Edits to a nanobody against p53 and DNA damage-regulated protein 1

Target, from Mucoromycota (possibly a single domain): MDILPVLEERERIADEILTDKLAIVDYDRKRNSNREALNKLKKELKNESKVWINLGDMFIRMEKDKVQTLVNKDQQHLDSEISKLHENMKEKSTRLEQIEKGNIERMGGFNLKPIEAKDIYNITRMK

Starting nanobody: QLQLVESGGGLVQAGGSLRLSCTASGSLYYMGWFRQGPGKEREFVAVIKLSDGRTYYVDSVKGRFTISRDNAKNTLYLQMNSLKSEDTAVYYCAASAYGSIIFEYWGKGTRVTVSS

Modelled complex:
């Protein structure tokens, strides 16, 4: 078995896990901003019936109740995306464990082979 | 607690110029200027996207107003040239945090009066 493709697969999966972690951090930052926005709508903007929003770099005034609905939908979307990323990371971590388990079994089988006098002979006589 | 503080308002004759300033700090993504004329609803004037510097203007001010940001001083500017009487309003600085779709931070406003 060529070891290089196995090492490359490990590195690729590890990079994907790191990418998923960074995405979770970014999505959580957005959730926190949405939470603060909802708080502002209840407090500092309590008496406003309409608020200014950014939809795709269009700046429009919209009914506060509709905006609260949009922000809550975005929170649900972010929750779902974070859950998907956690499940993806769990699957990728399991795949890494399987790859490492296969390596340990190969190394373990090699190491668990009884070292008989002839095996010591071979090791010490290796060229 | 992010605070927006405007300055630079005043009385100016039509055709004149003013520069508004707004200081702010924190993790902001959009900053902008809005205005409310006498007996009118607040309206969008100009916004700058802090990540790339892209700017957006209401049509009535294009070519006359310029929004800019000095990141080192955490200061937003609105250069207002060729002022008209219809530009008379209270001008508000506003900001949106990263990931937010609303402008949730607002200053108290600075009054601009353009006399003919």
């Amino acid at each position: 078995m060529d070891i290089l493709p196995v090492l490359e697969e490990r590195e690729r999966i590890a990079d994907e896990i790191l990418t998923d972690k960074l995405a979770i951090v970014d999505y959580d930052r957005k959730r926190n901003s949405n939470r603060e926005a909802l708080n502002k709508l209840k407090k500092e903007l309590k008496n406003e019936s309409k608020v200014w929003i950014n939809l795709g770099d269009m700046f429009i005034r919209m009914e506060k109740d509709k905006v609260q609905t949009l922000v809550n939908k975005d929170q649900q979307h972010l929750d779902s995306e974070i859950s998907k990323l956690h499940e993806n990371m769990k699957e990728k971590s399991t795949r890494l464990e399987q790859i490492e388990k296969g390596n340990i079994e190969r190394m373990g089988g090699f190491n668990l082979k009884p070292i008989e006098a002839k095996d010591i002979y071979n090791i010490t006589r290796m060229k | 607690q992010l605070q927006l503080v405007e300055s630079g308002g005043g009385l100016v004759q039509a055709g004149g110029s003013l520069r508004l300033s707004c200081t702010a700090s924190g993790s902001l993504y959009y900053m902008g200027w809005f205005r409310q004329g006498p007996g009118k609803e607040r309206e969008f004037v100009a916004v700058i996207k802090l990540s790339d510097g892209r700017t957006y203007y209401v049509d009535s001010v294009k070519g006359r107003f310029t929004i800019s940001r000095d990141n080192a001083k955490n200061t937003l500017y609105l250069q207002m040239n060729s002022l008209k009487s219809e530009d008379t309003a209270v001008y508000y600085c506003a900001a949106s945090a990263y990931g937010s779709i609303i402008f949730e931070y607002w200053g108290k406003g600075t009054r601009v009066t353009v006399s003919s």

The site on p53 and DNA damage-regulated protein 1 combines strands carrying Trp52, Asn54 and Phe59, a loop carrying Asp57, and a helical surface that includes Ala37, Lys40 and Leu41. Binder Ile101 and Phe103 form backbone hydrogen bonds with target Asn54 and Trp52, respectively. Numbering is sequential along each chain and follows no antibody scheme. All structures and outcomes are computed, with no experiment behind them. Each design is compared with its parent, the best design so far.

1. Y30H is computed to be unfavorable. Binder Tyr30 hydrogen-bonds to target Asn54 and Asp57 and rests against Asn54 and Phe59. The smaller histidine keeps only the bond to Asn54, and binder Lys49 loses its salt bridge to target Asp57.

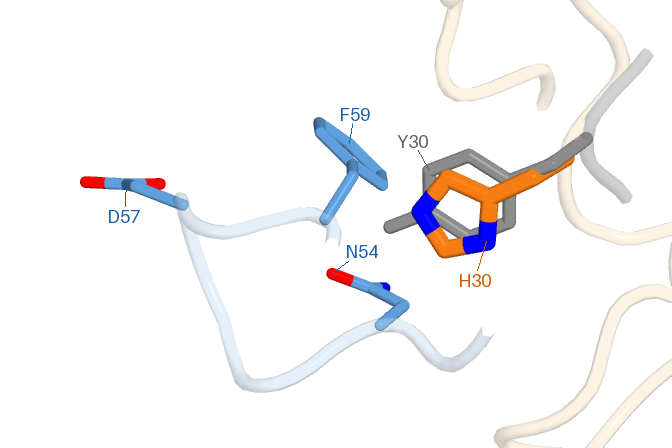
Y30H beside target Asn54, Asp57 and Phe59, with the old side chain gray, the new one orange and target residues blue. Throughout, dashed lines are the polar contacts of just the one model drawn; the text goes by what most predictions agree on, which may be fewer bonds.

2. F103V gives a poorer predicted binder. Valine retains the backbone bond to target Trp52 and contact with Trp52 and Phe59. However, binder Tyr30, Lys49 and Tyr56 all lose polar links to target Asp57, which a new bond from Tyr30 to the target's Gly56 backbone may not offset.

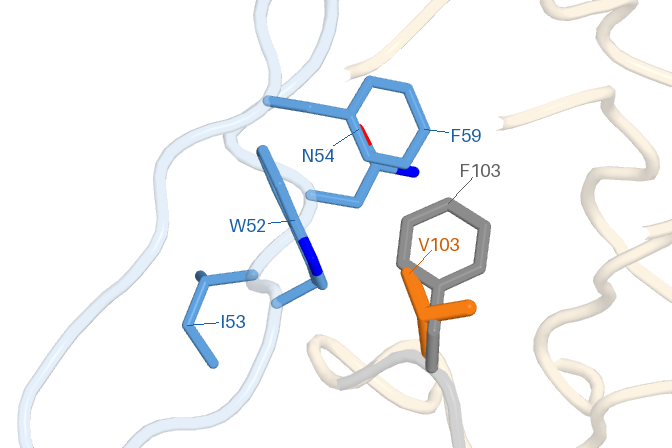
F103V with target Trp52, Ile53, Asn54 and Phe59.

3. L28T/K49R/F103L is computed to be strongly unfavorable. Binder position 28 has no stable target contact either way, and Leu103 preserves the phenylalanine's contacts. Arg49 only grazes target Gly56, where lysine formed a salt bridge with Asp57. Binder Tyr30 also trades Asp57 for Gly56, and Tyr56 leaves target Phe59. No single edit can be blamed.

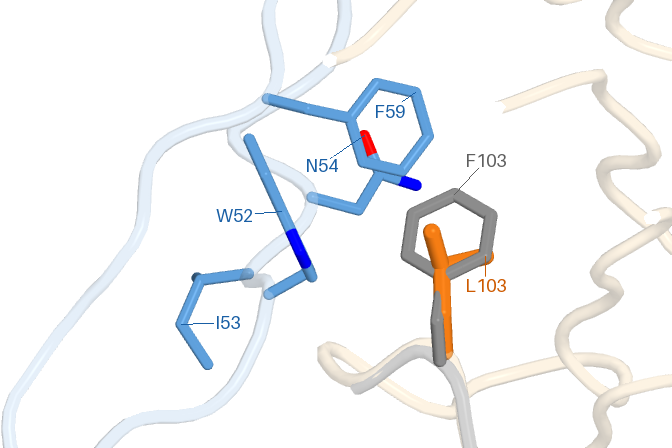
F103L with target Trp52, Ile53, Asn54 and Phe59.

4. Y56P makes a much poorer predicted binder. Proline still touches target Phe59 but loses the tyrosine's hydrogen bond and packing with target Asp57. Its ring also restricts the backbone, which may strain this part of the nanobody.

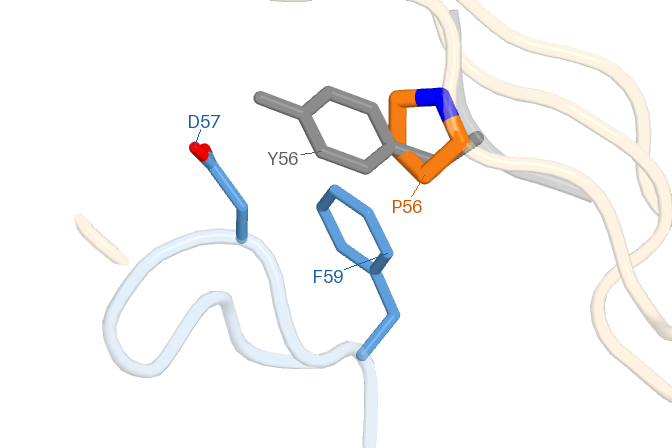
Y56P beside target Asp57 and Phe59.

5. S100N is unfavorable in the computation. Binder Ser100 only skims target Ser33, Asn34 and Ala37, whereas asparagine lies against Ser33 and bonds to its backbone. Losses elsewhere may outweigh this gain: binder Lys49 gives up its salt bridge, and binder Tyr98 its packing against target Arg29.

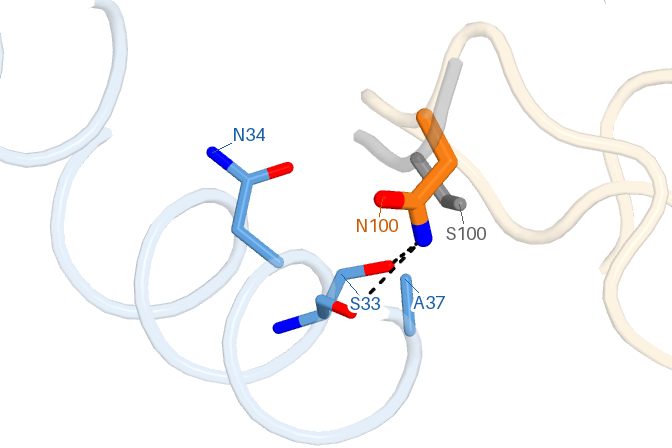
S100N near target Ser33, Asn34 and Ala37.

6. With Y56F/Y98M/S100D, the design is a far poorer predicted binder. Binder Phe56 lacks the hydroxyl that bonded to target Asp57, while Asp100 gains a backbone hydrogen bond with target Asn54. Binder Tyr98 bonds to target Asp26 and Ser33 and lies along Arg29 and Lys30, but methionine merely brushes Ser33. That loss is a plausible cost, though it is not tested separately.

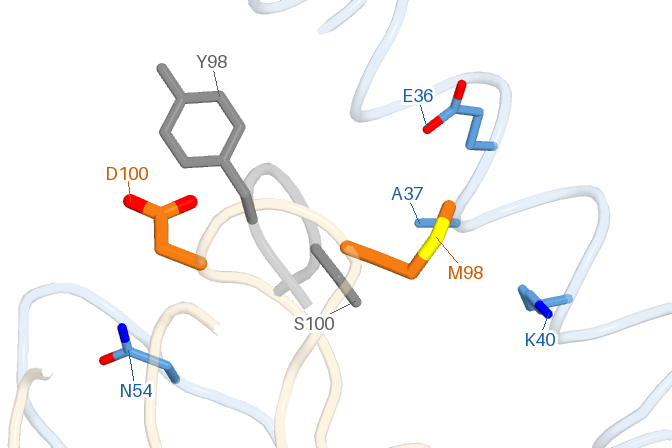
Y98M/S100D with target Glu36, Ala37, Lys40 and Asn54, the old binder overlaid on the new pose.

7. Y30K/G99F/S100G is computed to be highly unfavorable. In the parent, Tyr30 bonds to target Asn54 and Asp57, and Gly99 and Ser100 sit lightly on the helix around target Ser33. The edited binder cannot be placed reliably, so there are no new contacts to interpret.

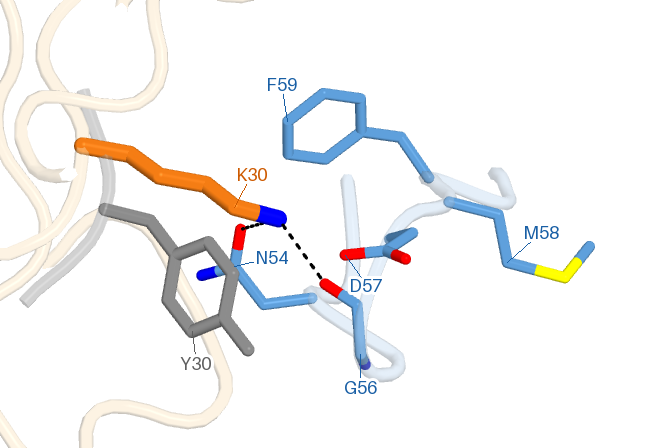
Y30K with target Asn54 and Gly56 through Phe59.

8. V47F yields a much poorer predicted binder. Binder Val47 rests against target Phe59, and with phenylalanine the model finds no dependable arrangement of the complex. The larger ring may not fit there.

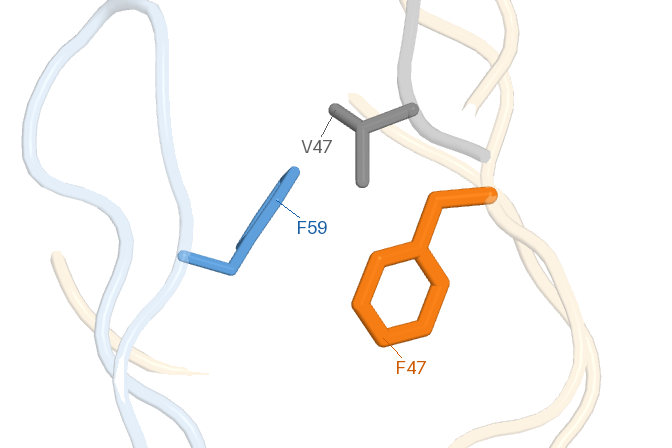
V47F beside target Phe59.

9. Y30I leaves predicted binding about the same, and the starting design remains the parent. Isoleucine touches target Asn54 but lacks both of the tyrosine's hydrogen bonds and its contact with target Phe59. Binder Lys49 moves from target Asp57 to bond and pack with Gly56, which may compensate. Similar losses accompany Y30H, so they alone do not explain that earlier result.

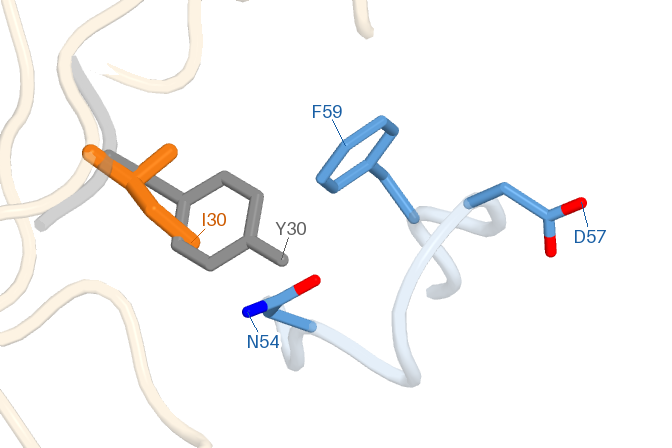
Y30I with target Asn54, Asp57 and Phe59.

10. Y30H/I102L/F103V is computed to be favorable and becomes the parent. Binder Leu102 keeps target Ala37 and Leu41 and exchanges Ile53 for Leu45 and Val51. Binder Val103 and Ile101 now cover target Ile53, and His30 bonds and packs with target Asn54. Elsewhere, binder Phe34 reaches target Phe59 and Glu104 gains a backbone hydrogen bond with target Lys40, while binder Tyr56 and Tyr105 lose contacts. Because Y30H and F103V are each unfavorable alone, the gain probably depends on I102L or on the hydrophobic residues repacking together.

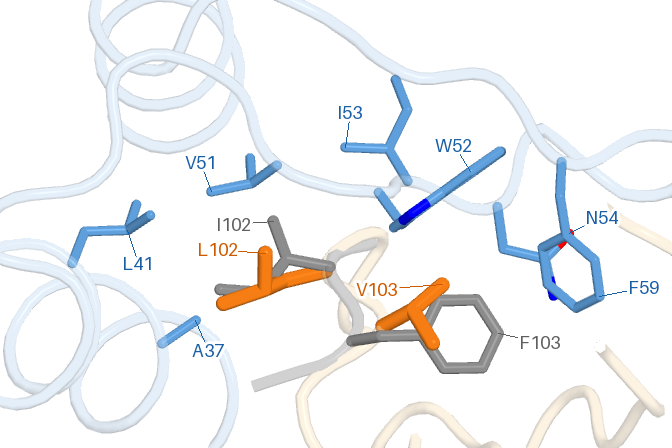
I102L/F103V among target Ala37, Leu41, Val51 through Asn54, and Phe59.

11. S96N produces a better predicted binder and is carried forward. Serine scarcely reaches target Asn54, while the longer asparagine packs against it. Binder His30 adds contact with target Phe59 and a bond to the Gly56 backbone, and binder Ser27 bonds to target Arg29. A closer fit around Asn54 may account for the gain.

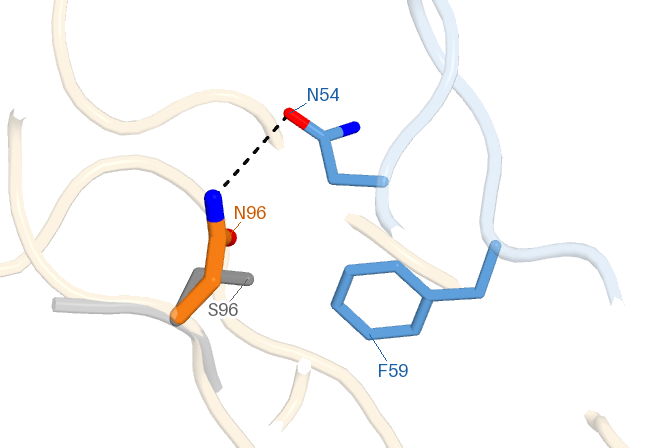
S96N beside target Asn54 and Phe59.

12. Y29D is computed to be favorable and joins the parent. Both side chains make only marginal contact with target Asn54, so the contacts do not explain the improvement.

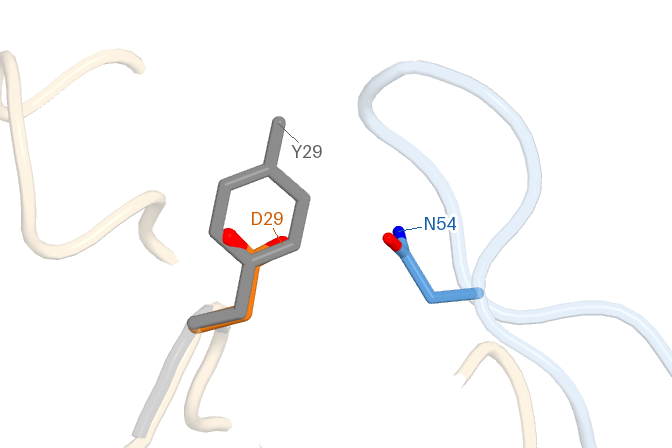
Y29D near target Asn54.

13. V103Y is a far poorer predicted binder. Tyrosine keeps the valine's contacts and extends to target Asn54. Although binder Tyr56 and Tyr105 regain contacts, binder Asn96, His30 and Phe34 lose their links to target Asn54, Gly56 and Phe59, respectively. The large ring may displace its neighbors in this parent.

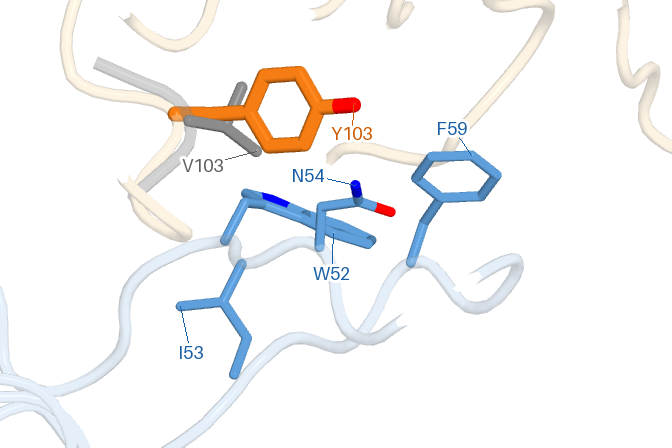
V103Y with target Trp52, Ile53, Asn54 and Phe59.

14. S27G/A97T/V103I is computed to be unfavorable. Binder Gly27 loses the serine's hydrogen bond to target Arg29, and Thr97, like alanine, hardly meets target Ser33. Binder Ile103 adds contact with target Asn54 as Asn96 loses it. Either loss could contribute.

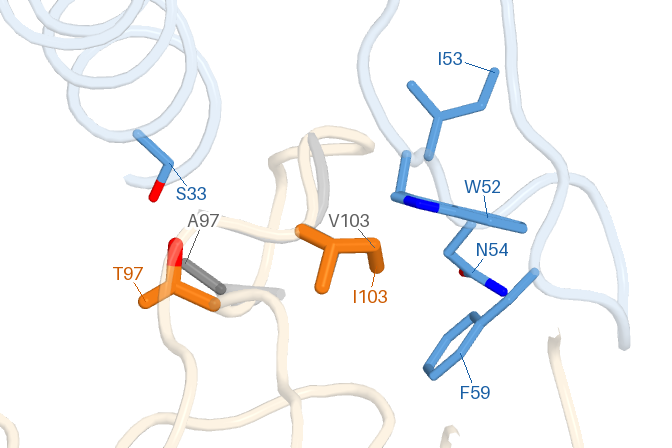
V103I/A97T with target Ser33, Trp52, Ile53, Asn54 and Phe59.

15. L102Y is strongly unfavorable by computation. Tyrosine retains target Ala37, Leu41 and Val51 but exchanges Leu45 for Lys40. This largely aliphatic patch probably accommodates leucine more readily than a long ring with a polar tip.

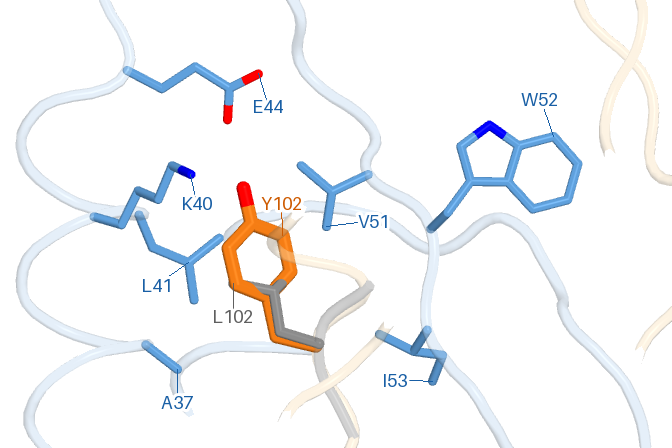
L102Y among target Ala37, Lys40, Leu41, Glu44 and Val51 through Ile53.

16. K49R is computed to be roughly neutral and is not kept. In this parent, Lys49 makes little contact with target Asp57. Arginine forms a salt bridge to it, and binder Arg54 adds packing against the same aspartate. The cost of taking charged groups out of water may cancel the benefit.

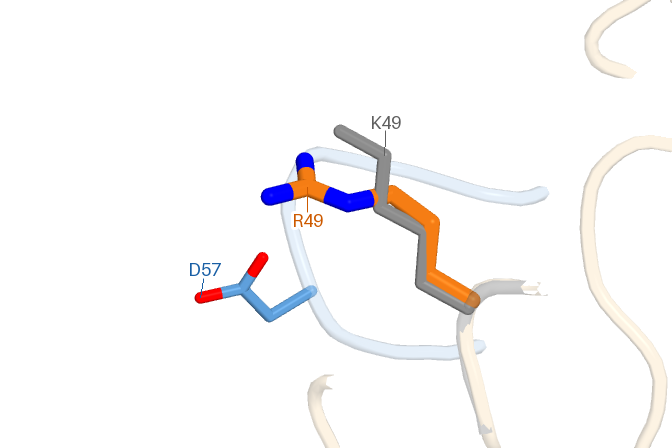
K49R beside target Asp57.

17. A97K/L102I/V103L results in a much poorer predicted binder. Binder Lys97 gains a salt bridge to target Glu36, but Ile102 trades target Leu45 and Val51 for Ile53, and Leu103 loses contact with Ile53. Binder Phe44, Asn96 and Ser100 also lose packing, while Tyr105 regains some. The new charge pair apparently cannot make up for the altered fit, although the edits are not separated.

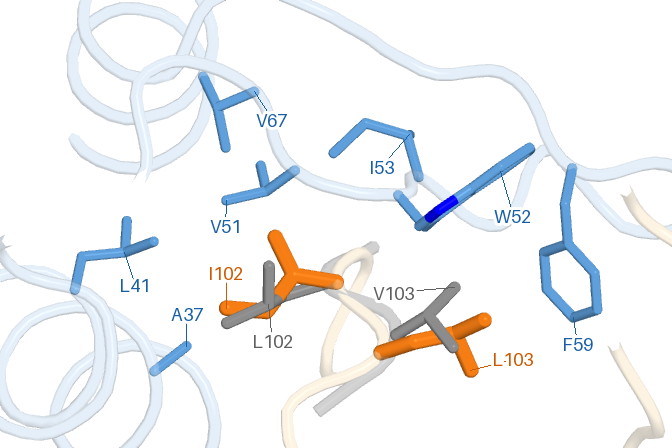
L102I/V103L among target Ala37, Leu41, Val51 through Ile53, Phe59 and Val67.

The best overall is design 12, which carries Y29D/Y30H/S96N/I102L/F103V. It is a far better predicted binder than the start, with a confidently modelled interface.

Final sequence: QLQLVESGGGLVQAGGSLRLSCTASGSLDHMGWFRQGPGKEREFVAVIKLSDGRTYYVDSVKGRFTISRDNAKNTLYLQMNSLKSEDTAVYYCAANAYGSILVEYWGKGTRVTVSS

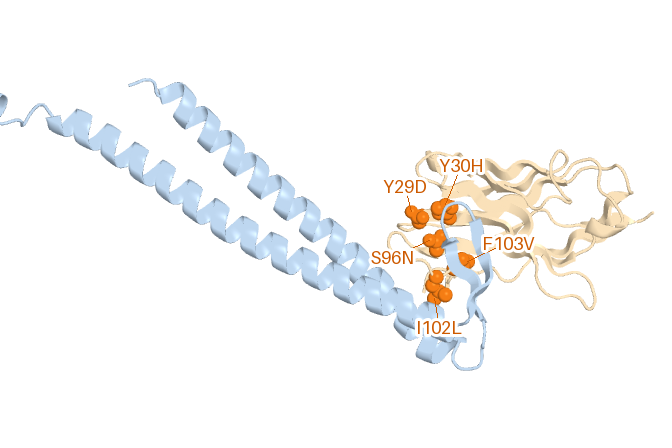
The final complex, with the target pale blue, the binder pale orange and side chains that differ from the start as orange spheres.

The predictions favor a binder that pairs the backbone of positions 101 and 103 with target Asn54 and Trp52 and surrounds that pairing with well-fitted hydrophobic groups. Binder Leu102 suits the patch formed by target Ala37, Leu41, Leu45 and Val51. A compact Val103 is favored alongside His30 and Leu102, though not alone. Binder Phe34, Phe44, Val47 and Trp106 together cover target Trp52 and Phe59.

Around this core, the favored design places His30 and Asn96 against target Asn54, Tyr98 along the helix from target Asp26 to Ser33, and Ser27 at target Arg29. Binder Asp29 helps for reasons that remain unclear. Binder Glu41, Arg54 and Glu104 pair with target Arg61, Asp57 and Lys40, but designs with extra salt bridges show no predicted gain. The predictions argue against phenylalanine at binder position 47, proline at 56, asparagine at 100, and tyrosine at 102 or 103 in the repacked core.